Designing an antibody Fv against a Companilactobacillus PIN domain-containing protein

A lone phenylalanine sat in the middle of a mostly helical site, among aliphatic side chains and a scattering of charges. The site belonged to the target, a PIN domain-containing protein from Companilactobacillus, and the binder was an antibody Fv.

Target sequence: MKPEKNKYLVLETNVLLESFLTYREVFTEYFKTMKVIERGEALRYETYSRLTDNYMSNIHRFIKVCDSYITKYHFEETVMAESLNKYFVVLIDAINCLDIDSDSIDHLSLEQSKAKIKSSEVEFMNTINFLVK

Starting design: VH: EVQLVESGGGLVQPGGSLRLSCAASGFTSDYYFIHWVRQAPGKGLEWVAAIRLSDGNTYYADSVKGRFTISADTSKNTAYLQMNSLRAEDTAVYYCSRAGILPLPPVWGQGTLVTVSS VL: DIQMTQSPSSLSASVGDRVTITCRASQDIFDWLAWYQQKPGKAPKLLIYSADTLVSGVPSRFSGSRSGTDFTLTISSLQPEDFATYYCQQSRSSRWTFGQGTKVEIK

In silico complex, binder last:
């Protein structure tokens, strides 16, 4: 049984979707910055330690946005909430491709993480589609 | 609404074994964690173990590592804590908790008492 | 493991008093900190998560704050039902850790 749509639900769901697209770009920039640091082209304040802290901070900010939305509309046990949980797990796990102490990247792990992240993004988009029409 | 019910507590001799169960009602996601937390009489909360349901990865407190094994049967919505080589200091109320990322607040069970005494 | 140093271990206060309990994390946990209230014989009850987010149904006299790795639970005007033990807990790691607890006694 799907929740009954109303004007505020549709509007706020579109705001959530816009937030998701914005954060997706933020997370993509972290992977680009990893490569900049690896190539030795980083500014002196750009380090894997600071990059990791900023990445986790942004993940948490988006988690709070999603939690507020899910709680307000009582979507806690829906396929959409589960797809978001998967997304956040694969985002957090992507940090494992970094070795902060050696300033190195496990490139196989990185490519596997990117693939899992892409798959989870598509899955979430599919679950939210009917709420934005 | 998800509810957790612990069972399997009781009186056991030092060196003995006991298996605790944490049965979940309602909807359960493979991307959630089940945690066991214990509280000795008059003491604070102590984390014991966790399992991530999606991949079965397990985590243990140093105080129980090698003696306790956490597991889950997702087809039954139940997690287990196998406790071996029990010691007097393992005497506690054992709580299970289901934690995900969304919703952020975890769900807790009511607890089950384990008493290790000769 | 991430250590949570909670203080004080106990306090006595009168109804209406402002009560403050603190926790310090041994490393950065961002705002991934929870506060629990526990009464004798009961499971812990979550009051605050994400350092400052109040659980629905928890009275507004409870609040949380963060400064770096220092976290504070405040009860702005203590009520008789607030007699309990309070714990902080970090969830940055799947290996949870708790503060040792603060017992709040009402005079």
């Amino acid at each position: 049984m799907k929740p009954e749509k109303n004007k505020y639900l549709v509007l706020e769901t579109n705001v959530l979707l816009e937030s998701f697209l914005t954060y997706r770009e933020v997370f993509t920039e972290y992977f680009k910055t990893m490569k900049v640091i690896e190539r030795g082209e980083a500014l002196r304040y750009e380090t894997y330690s600071r990059l990791t802290d900023n990445y986790m901070s942004n993940i948490h900010r988006f988690i709070k946005v999603c939690d507020s939305y899910i709680t307000k509309y009582h979507f806690e046990e829906t396929v959409m909430a589960e797809s978001l949980n998967k997304y956040f797990v694969v985002l957090i796990d992507a940090i494992n491709c970094l070795d902060i102490d050696s300033d190195s990247i496990d490139h196989l792990s990185l490519e596997q993480s990117k693939a899992k992240i892409k798959s989870s993004e598509v899955e979430f988009m599919n679950t939210i589609n009917f709420l934005v029409k | 609404e998800v509810q957790l019910v612990e069972s399997g507590g009781g009186l056991v001799q030092p060196g003995g074994s006991l298996r605790l169960s944490c049965a979940a009602s309602g909807f359960t996601s493979d991307y959630y964690f089940i945690h066991w937390v214990r509280q000795a009489p008059g003491k604070g909360l102590e984390w014991v173990a966790a399992i991530r349901l999606s991949d079965g990865n397990t985590y243990y407190a140093d105080s129980v590592k090698g003696r306790f094994t956490i597991s889950a049967d997702t087809s039954k919505n139940t997690a287990y804590l196998q406790m071996n080589s029990l010691r007097a200091e393992d005497t506690a109320v054992y709580y299970c908790s289901r934690a995900g990322i969304l919703p952020l607040p975890p769900v807790w069970g009511q607890g089950t008492l384990v008493t290790v005494s000769s | 493991d991430i250590q949570m140093t909670q203080s004080p271990s106990s306090l006595s206060a009168s109804v209406g008093d402002r009560v403050t309990i603190t926790c310090r994390a041994s490393q950065d946990i961002f705002d991934w900190l929870a506060w629990y209230q526990q009464k004798p014989g009961k499971a812990p009850k979550l009051l605050i998560y994400s350092a400052d987010t109040l659980v629905s149904g928890v009275p507004s006299r409870f609040s949380g704050s963060r400064s770096g790795t220092d976290f504070t639970l405040t009860i702005s005007s203590l009520q008789p039902e607030d007699f309990a033990t309070y714990y902080c807990q970090q969830s940055r790691s799947s290996r949870w850790t708790f503060g040792q607890g603060t017992k709040v006694e009402i005079k």

The structures and outcomes described here were computed, so they are plausible predictions that have not been checked by measurement. Binder residues carry H: for the heavy chain or L: for the light chain, and target residues have no prefix. Numbering is sequential along each chain.

At the start, H:I101 and H:L102 of CDR-H3 lay against that phenylalanine, F88, and their backbones hydrogen-bonded to N85. On one side, CDR-H1 touched E82 and K86, and CDR-H2 reached D93. On the other, CDR-L1 covered M56 and H60 and formed a salt bridge with K64.

Step 1. With H:S29N/H:L104K, the binder was predicted to bind more weakly than the starting design. H:S29 had touched E82, while H:L104 had rested against I63 and D67, with a backbone hydrogen bond to D67. The variant could not be placed reliably, so its contacts were unknown. Lysine may have been a poor neighbor for nonpolar I63, but either substitution could have been responsible. The starting design remained the running best.

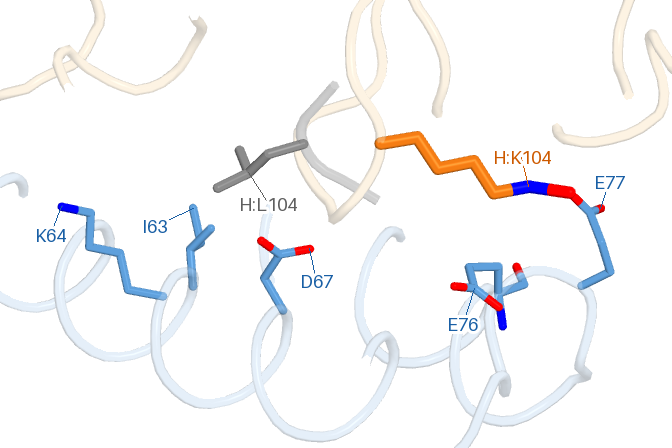
H:L104K near I63, K64, D67, E76 and E77, with the old side chain gray, the new one orange and target residues blue. These views use one predicted model apiece and draw its polar contacts as dashes; the description keeps to bonds found in a majority of the models.

Step 2. The substitutions H:R52K/H:S54Y were made in CDR-H2, and the predicted outcome was an improvement. H:K52 preserved the salt bridge that arginine had made with D93. Where serine had made no lasting contact, H:Y54 reached V89. Covering this nonpolar side chain with a ring plausibly outweighed the hydrogen bonds lost from H:I101 to N85 and from L:Y49 to D67, though neither substitution was tested alone. Both were carried forward.

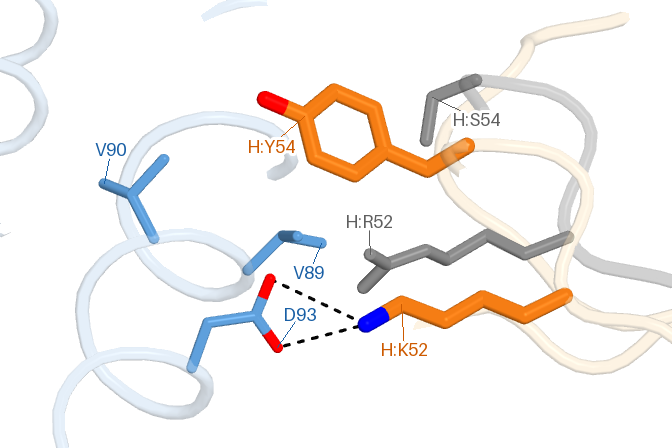
H:R52K/H:S54Y beside V89, V90 and D93.

Step 3. As for H:L104R/L:F30H, the binder ended up with far worse predicted binding. H:R104 touched E76, giving up leucine's hold on I63 and D67, and L:H30 met H60 instead of M56 and S57. New contacts included a salt bridge from H:R98 to E77, but H:Y54 left V89, H:I101 left I63 and H:L102 left C66. This widespread loss of nonpolar packing probably mattered more, and the pair was dropped.

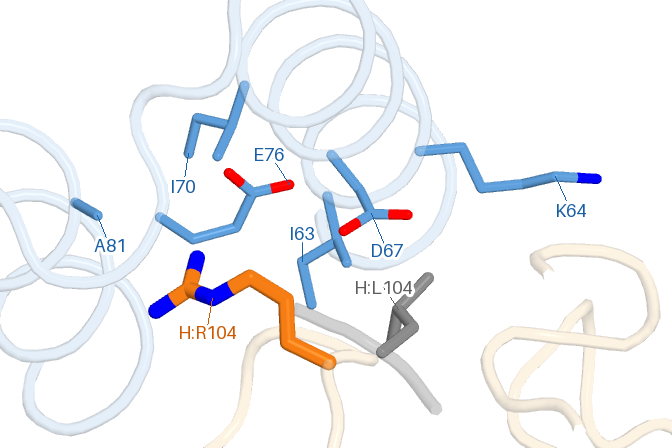
H:L104R among I63, K64, D67, I70, E76 and A81.

Step 4. H:Y31R/L:W32S gave what was expected to be a far poorer binder than the running best. In CDR-H1, H:Y31 had lain across E82, N85, K86 and V89. In CDR-L1, L:W32 had covered M56 and H60 and hydrogen-bonded to the histidine. No dependable complex emerged. Serine seemed too small to replace an indole ring, although the pairing left the cause uncertain. Neither substitution was kept.

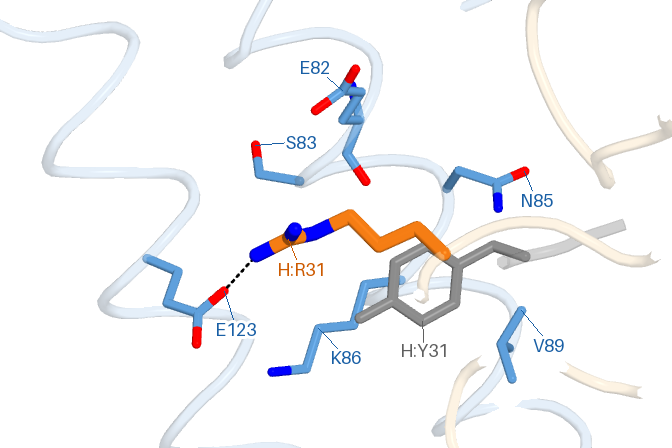
H:Y31R with E82, N85, K86, V89 and E123.

Step 5. L:F30Y/L:W32F was a loss for modelled binding. L:Y30 kept M56 and exchanged S57 for D53, to which it hydrogen-bonded. L:F32 still met M56 and H60 and added I63 but, lacking the indole nitrogen, lost the hydrogen bond to H60. Elsewhere, L:Y49 regained its bond to D67. The bond to H60 may have been especially valuable, but these mixed changes did not clearly explain the result. The running best stood.

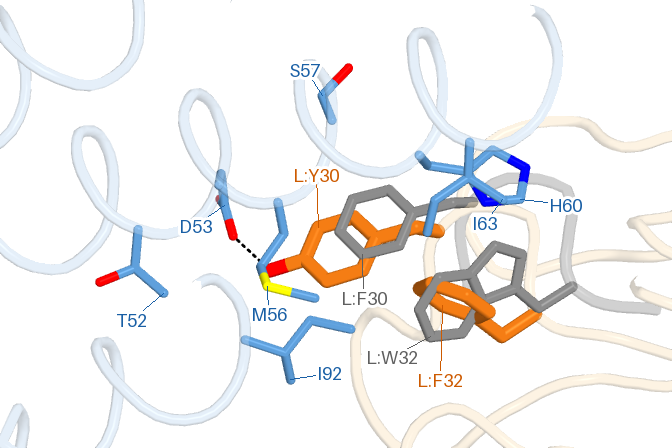
L:F30Y/L:W32F near D53, M56, S57, H60 and I63.

Step 6. In this binder, H:Y31F/L:R95I reduced predicted binding. H:F31 held none of tyrosine's contacts with E82, N85, K86 and V89. Position L:95, in CDR-L3, had no lasting contact before or after. L:F30 also slipped off S57, while L:Y49 recovered its bond to D67. The disengagement of H:31 was a plausible cause, though an indirect effect of L:R95I was possible too. The pair was set aside.

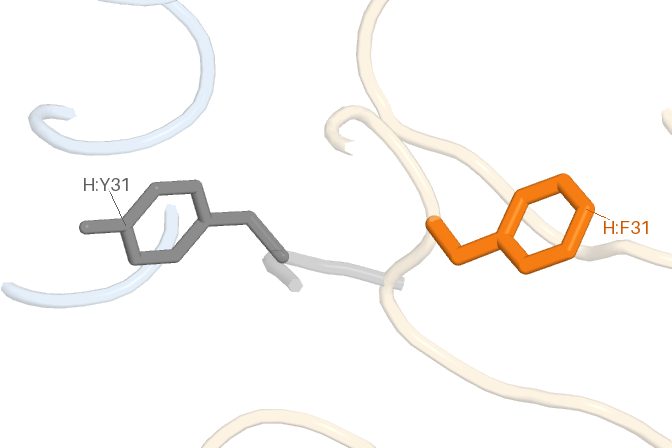
H:Y31F, with the old binder laid onto the new pose and no target residue close enough to draw.

Step 7. With H:Y31R/H:P106L, the binder was predicted to bind more strongly than the running best. H:R31 still touched E82 and K86 and added a salt bridge to E123, which may have offset its closeness to positive K86. Position H:106 stayed off the target, but removing proline may have rearranged CDR-H3: H:R98 paired with E77, H:I101 regained its bond to N85, and H:L102 left C66, D67 and L84. H:Y32 also met E82. Both substitutions were kept, and in hindsight L:W32S looked the likelier problem in step 4.

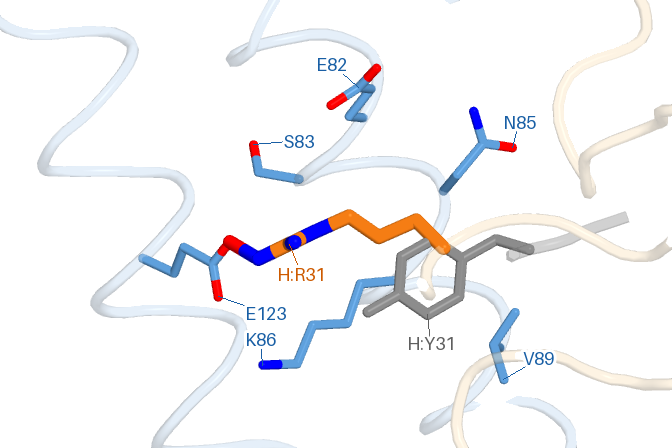
H:Y31R beside E82, N85, K86, V89 and E123.

Step 8. The binder received H:T28I/L:F30L, and the computed outcome was a decline. Position H:28, in CDR-H1, made no stable contact in either form. L:F30 had spanned M56, S57 and H60, whereas leucine reached only M56. A broad, flat ring apparently covered this helix face better than a smaller, branched side chain. The running best was unchanged.

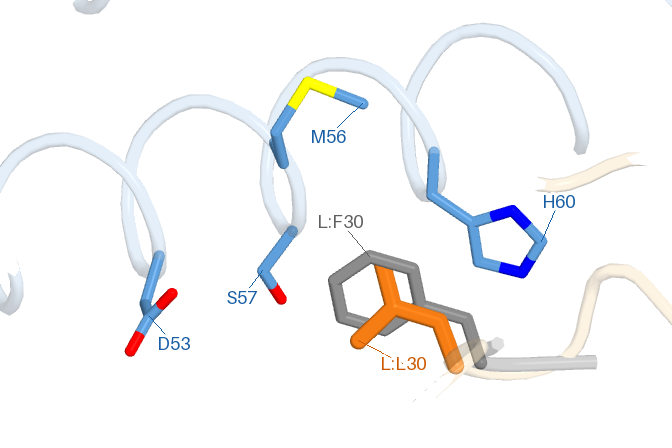
L:F30L near D53, M56, S57 and H60.

Step 9. As for H:S29D/L:F30M, predicted binding ended up far worse. H:S29 had only grazed E82, and L:F30 had covered M56, S57 and H60. Without a trustworthy placement for the variant, any explanation was tentative. Aspartate could have been repelled by E82, and flexible methionine could have been a poor stand-in for a rigid ring. Both were discarded.

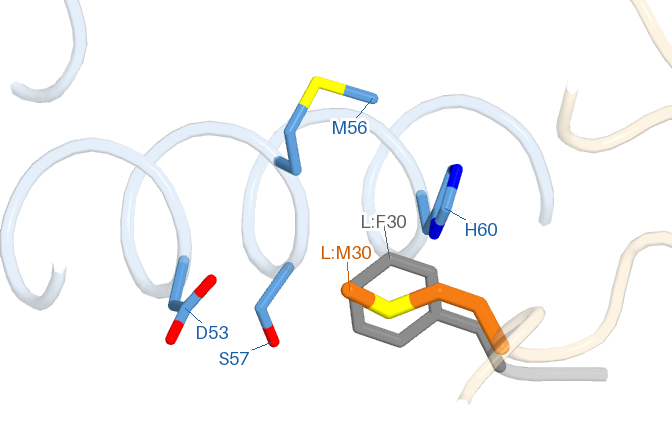
L:F30M with D53, M56, S57 and H60.

Step 10. H:L102D/H:P103R made a far poorer binder than the running best, by prediction. H:L102 had nestled against A81, N85 and F88, its backbone bonded to N85, and H:P103 had touched D67. Neither new residue held a contact, and the Fv took up a different pose. Putting charges into the part of CDR-H3 that faced F88 probably spoiled its fit to that nonpolar patch. The pair was rejected.

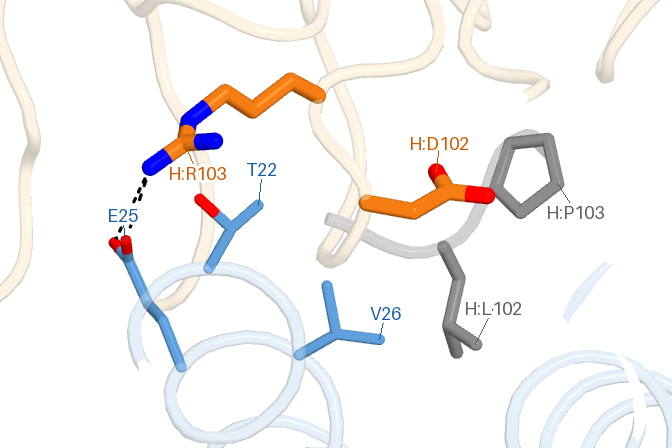
H:L102D/H:P103R, with the old binder laid onto the new pose and T22, E25 and V26 drawn.

Step 11. H:Y32P/H:Y54N was a loss for predicted binding. H:Y32 had leaned on E82, whereas proline only brushed N85 and V89. H:Y54 had spread over K86, V89, V90 and K116, and asparagine retained just V89. CDR-H1 also shifted its contacts: H:F27 met E77 and T78 and H:S29 settled on E82, but H:R31 left E82 and K86. Lost aromatic surface and a proline-distorted loop could each have contributed. Both tyrosines stayed.

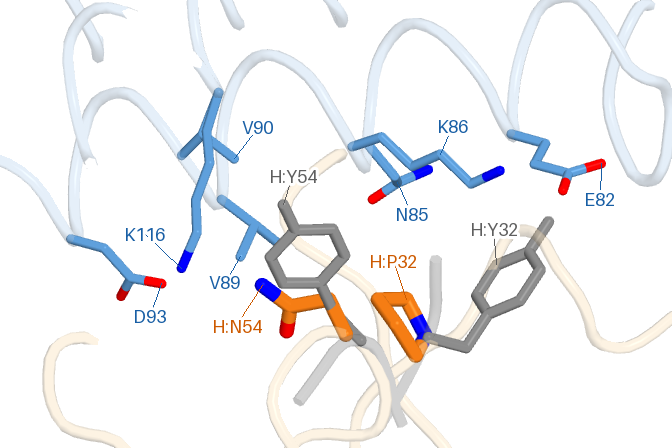
H:Y32P/H:Y54N among E82, N85, K86, V89, V90 and K116.

Step 12. In this binder, H:Y32H/H:R98N sharply reduced modelled binding. H:Y32 had touched E82, and H:R98, at the base of CDR-H3, had formed a salt bridge with E77. The variant had no reliable pose to inspect. Neutral asparagine could not have preserved that ion pair, though the smaller ring at H:32 may also have cost something. Neither was retained.

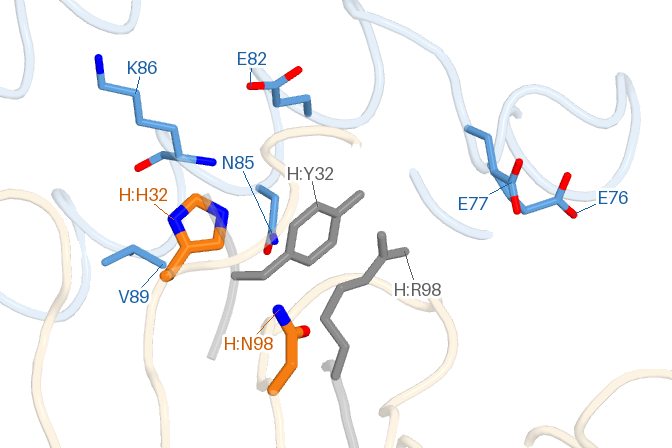
H:Y32H/H:R98N near E76, E77, E82, N85, K86 and V89.

Step 13. With H:R98K/L:R92F, the binder was predicted to bind far more weakly than the running best. H:R98 had paired with E77, while L:R92 in CDR-L3 had scarcely reached M56. The variant's placement was too uncertain to yield contacts. Since lysine kept the charge, either arginine's reach and shape mattered at H:98 or phenylalanine disturbed CDR-L3, or perhaps both. The running best stood.

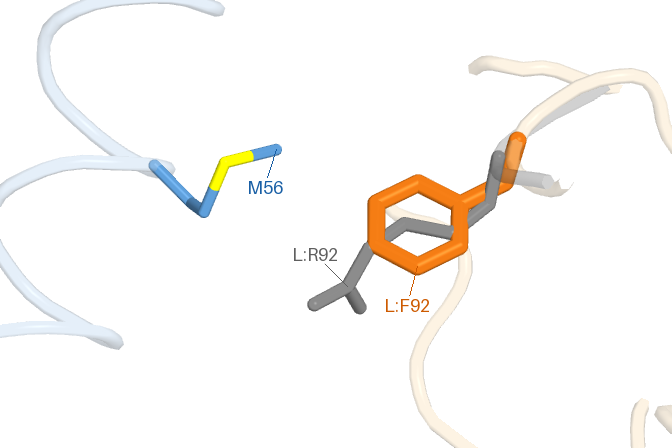
L:R92F beside M56, with the variant laid onto the earlier design's pose.

Step 14. The substitutions H:L104R/L:V55E were made, and the predicted outcome was an improvement. By now H:L104 only skimmed T71 and E76. Arginine lay against both, hydrogen-bonding to T71 and forming a salt bridge with E76, while H:P105 left E77. Position L:55, in CDR-L2, made no lasting contact either way, so the arginine was the likelier contributor, though it was not isolated. In step 3 it had replaced a leucine still engaged with I63 and D67, and had come with L:F30H; either difference could explain the contrast. Both substitutions were kept.

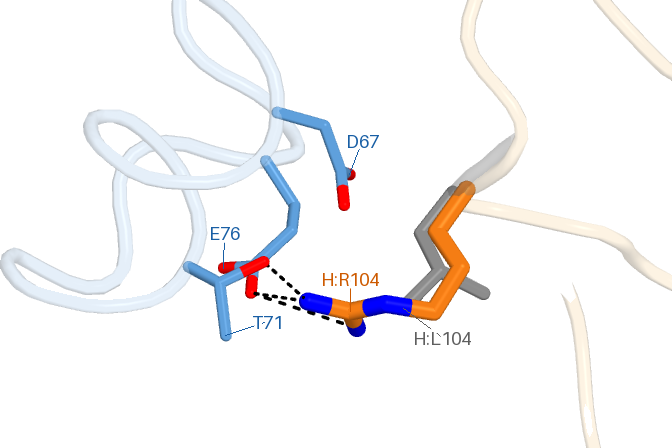
H:L104R with D67, T71 and E76.

The design from step 14 was the best overall, with a confidently modelled interface and far better predicted binding than the start. It carried H:Y31R/H:R52K/H:S54Y/H:L104R/H:P106L/L:V55E.

Final design: VH: EVQLVESGGGLVQPGGSLRLSCAASGFTSDRYFIHWVRQAPGKGLEWVAAIKLYDGNTYYADSVKGRFTISADTSKNTAYLQMNSLRAEDTAVYYCSRAGILPRPLVWGQGTLVTVSS VL: DIQMTQSPSSLSASVGDRVTITCRASQDIFDWLAWYQQKPGKAPKLLIYSADTLESGVPSRFSGSRSGTDFTLTISSLQPEDFATYYCQQSRSSRWTFGQGTKVEIK

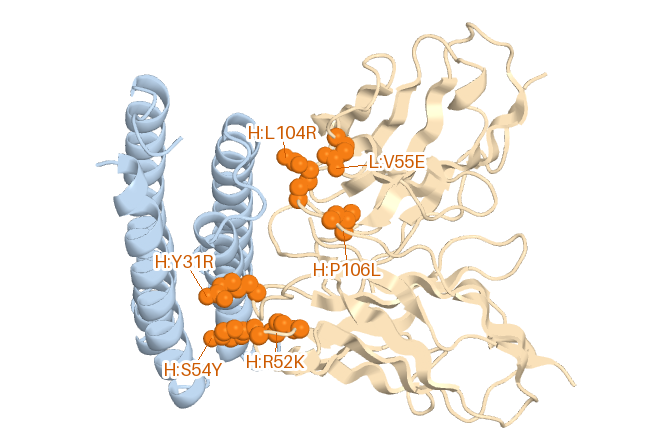
The whole final complex, with the target pale blue, the binder pale orange and side chains that differ from the start as orange spheres.

Taken together, the predictions favored a nonpolar center, aromatic flanks and a positively charged rim, although substitutions always came in pairs and each preference was therefore an inference. At the center, H:I101, H:L102 and H:P103 covered the patch formed by I63, F88, V89 and I92, with backbone hydrogen bonds to N85. On the flanks, the favored rings were H:Y54 over V89 and V90, H:Y32 against E82, and L:F30 and L:W32 over M56, S57 and H60. At the rim, long basic side chains met the target's acids: H:R31 with E123, H:K52 with D93, H:R98 with E77 and H:R104 with E76. Acidic L:D31 complemented K64.

The predictions argued against charging H:102 and H:103, shrinking the flanking rings, or replacing L:F30, L:W32 or H:R98, even conservatively. They favored added arginines only in designs where these formed salt bridges and the light chain's aromatic pair remained intact.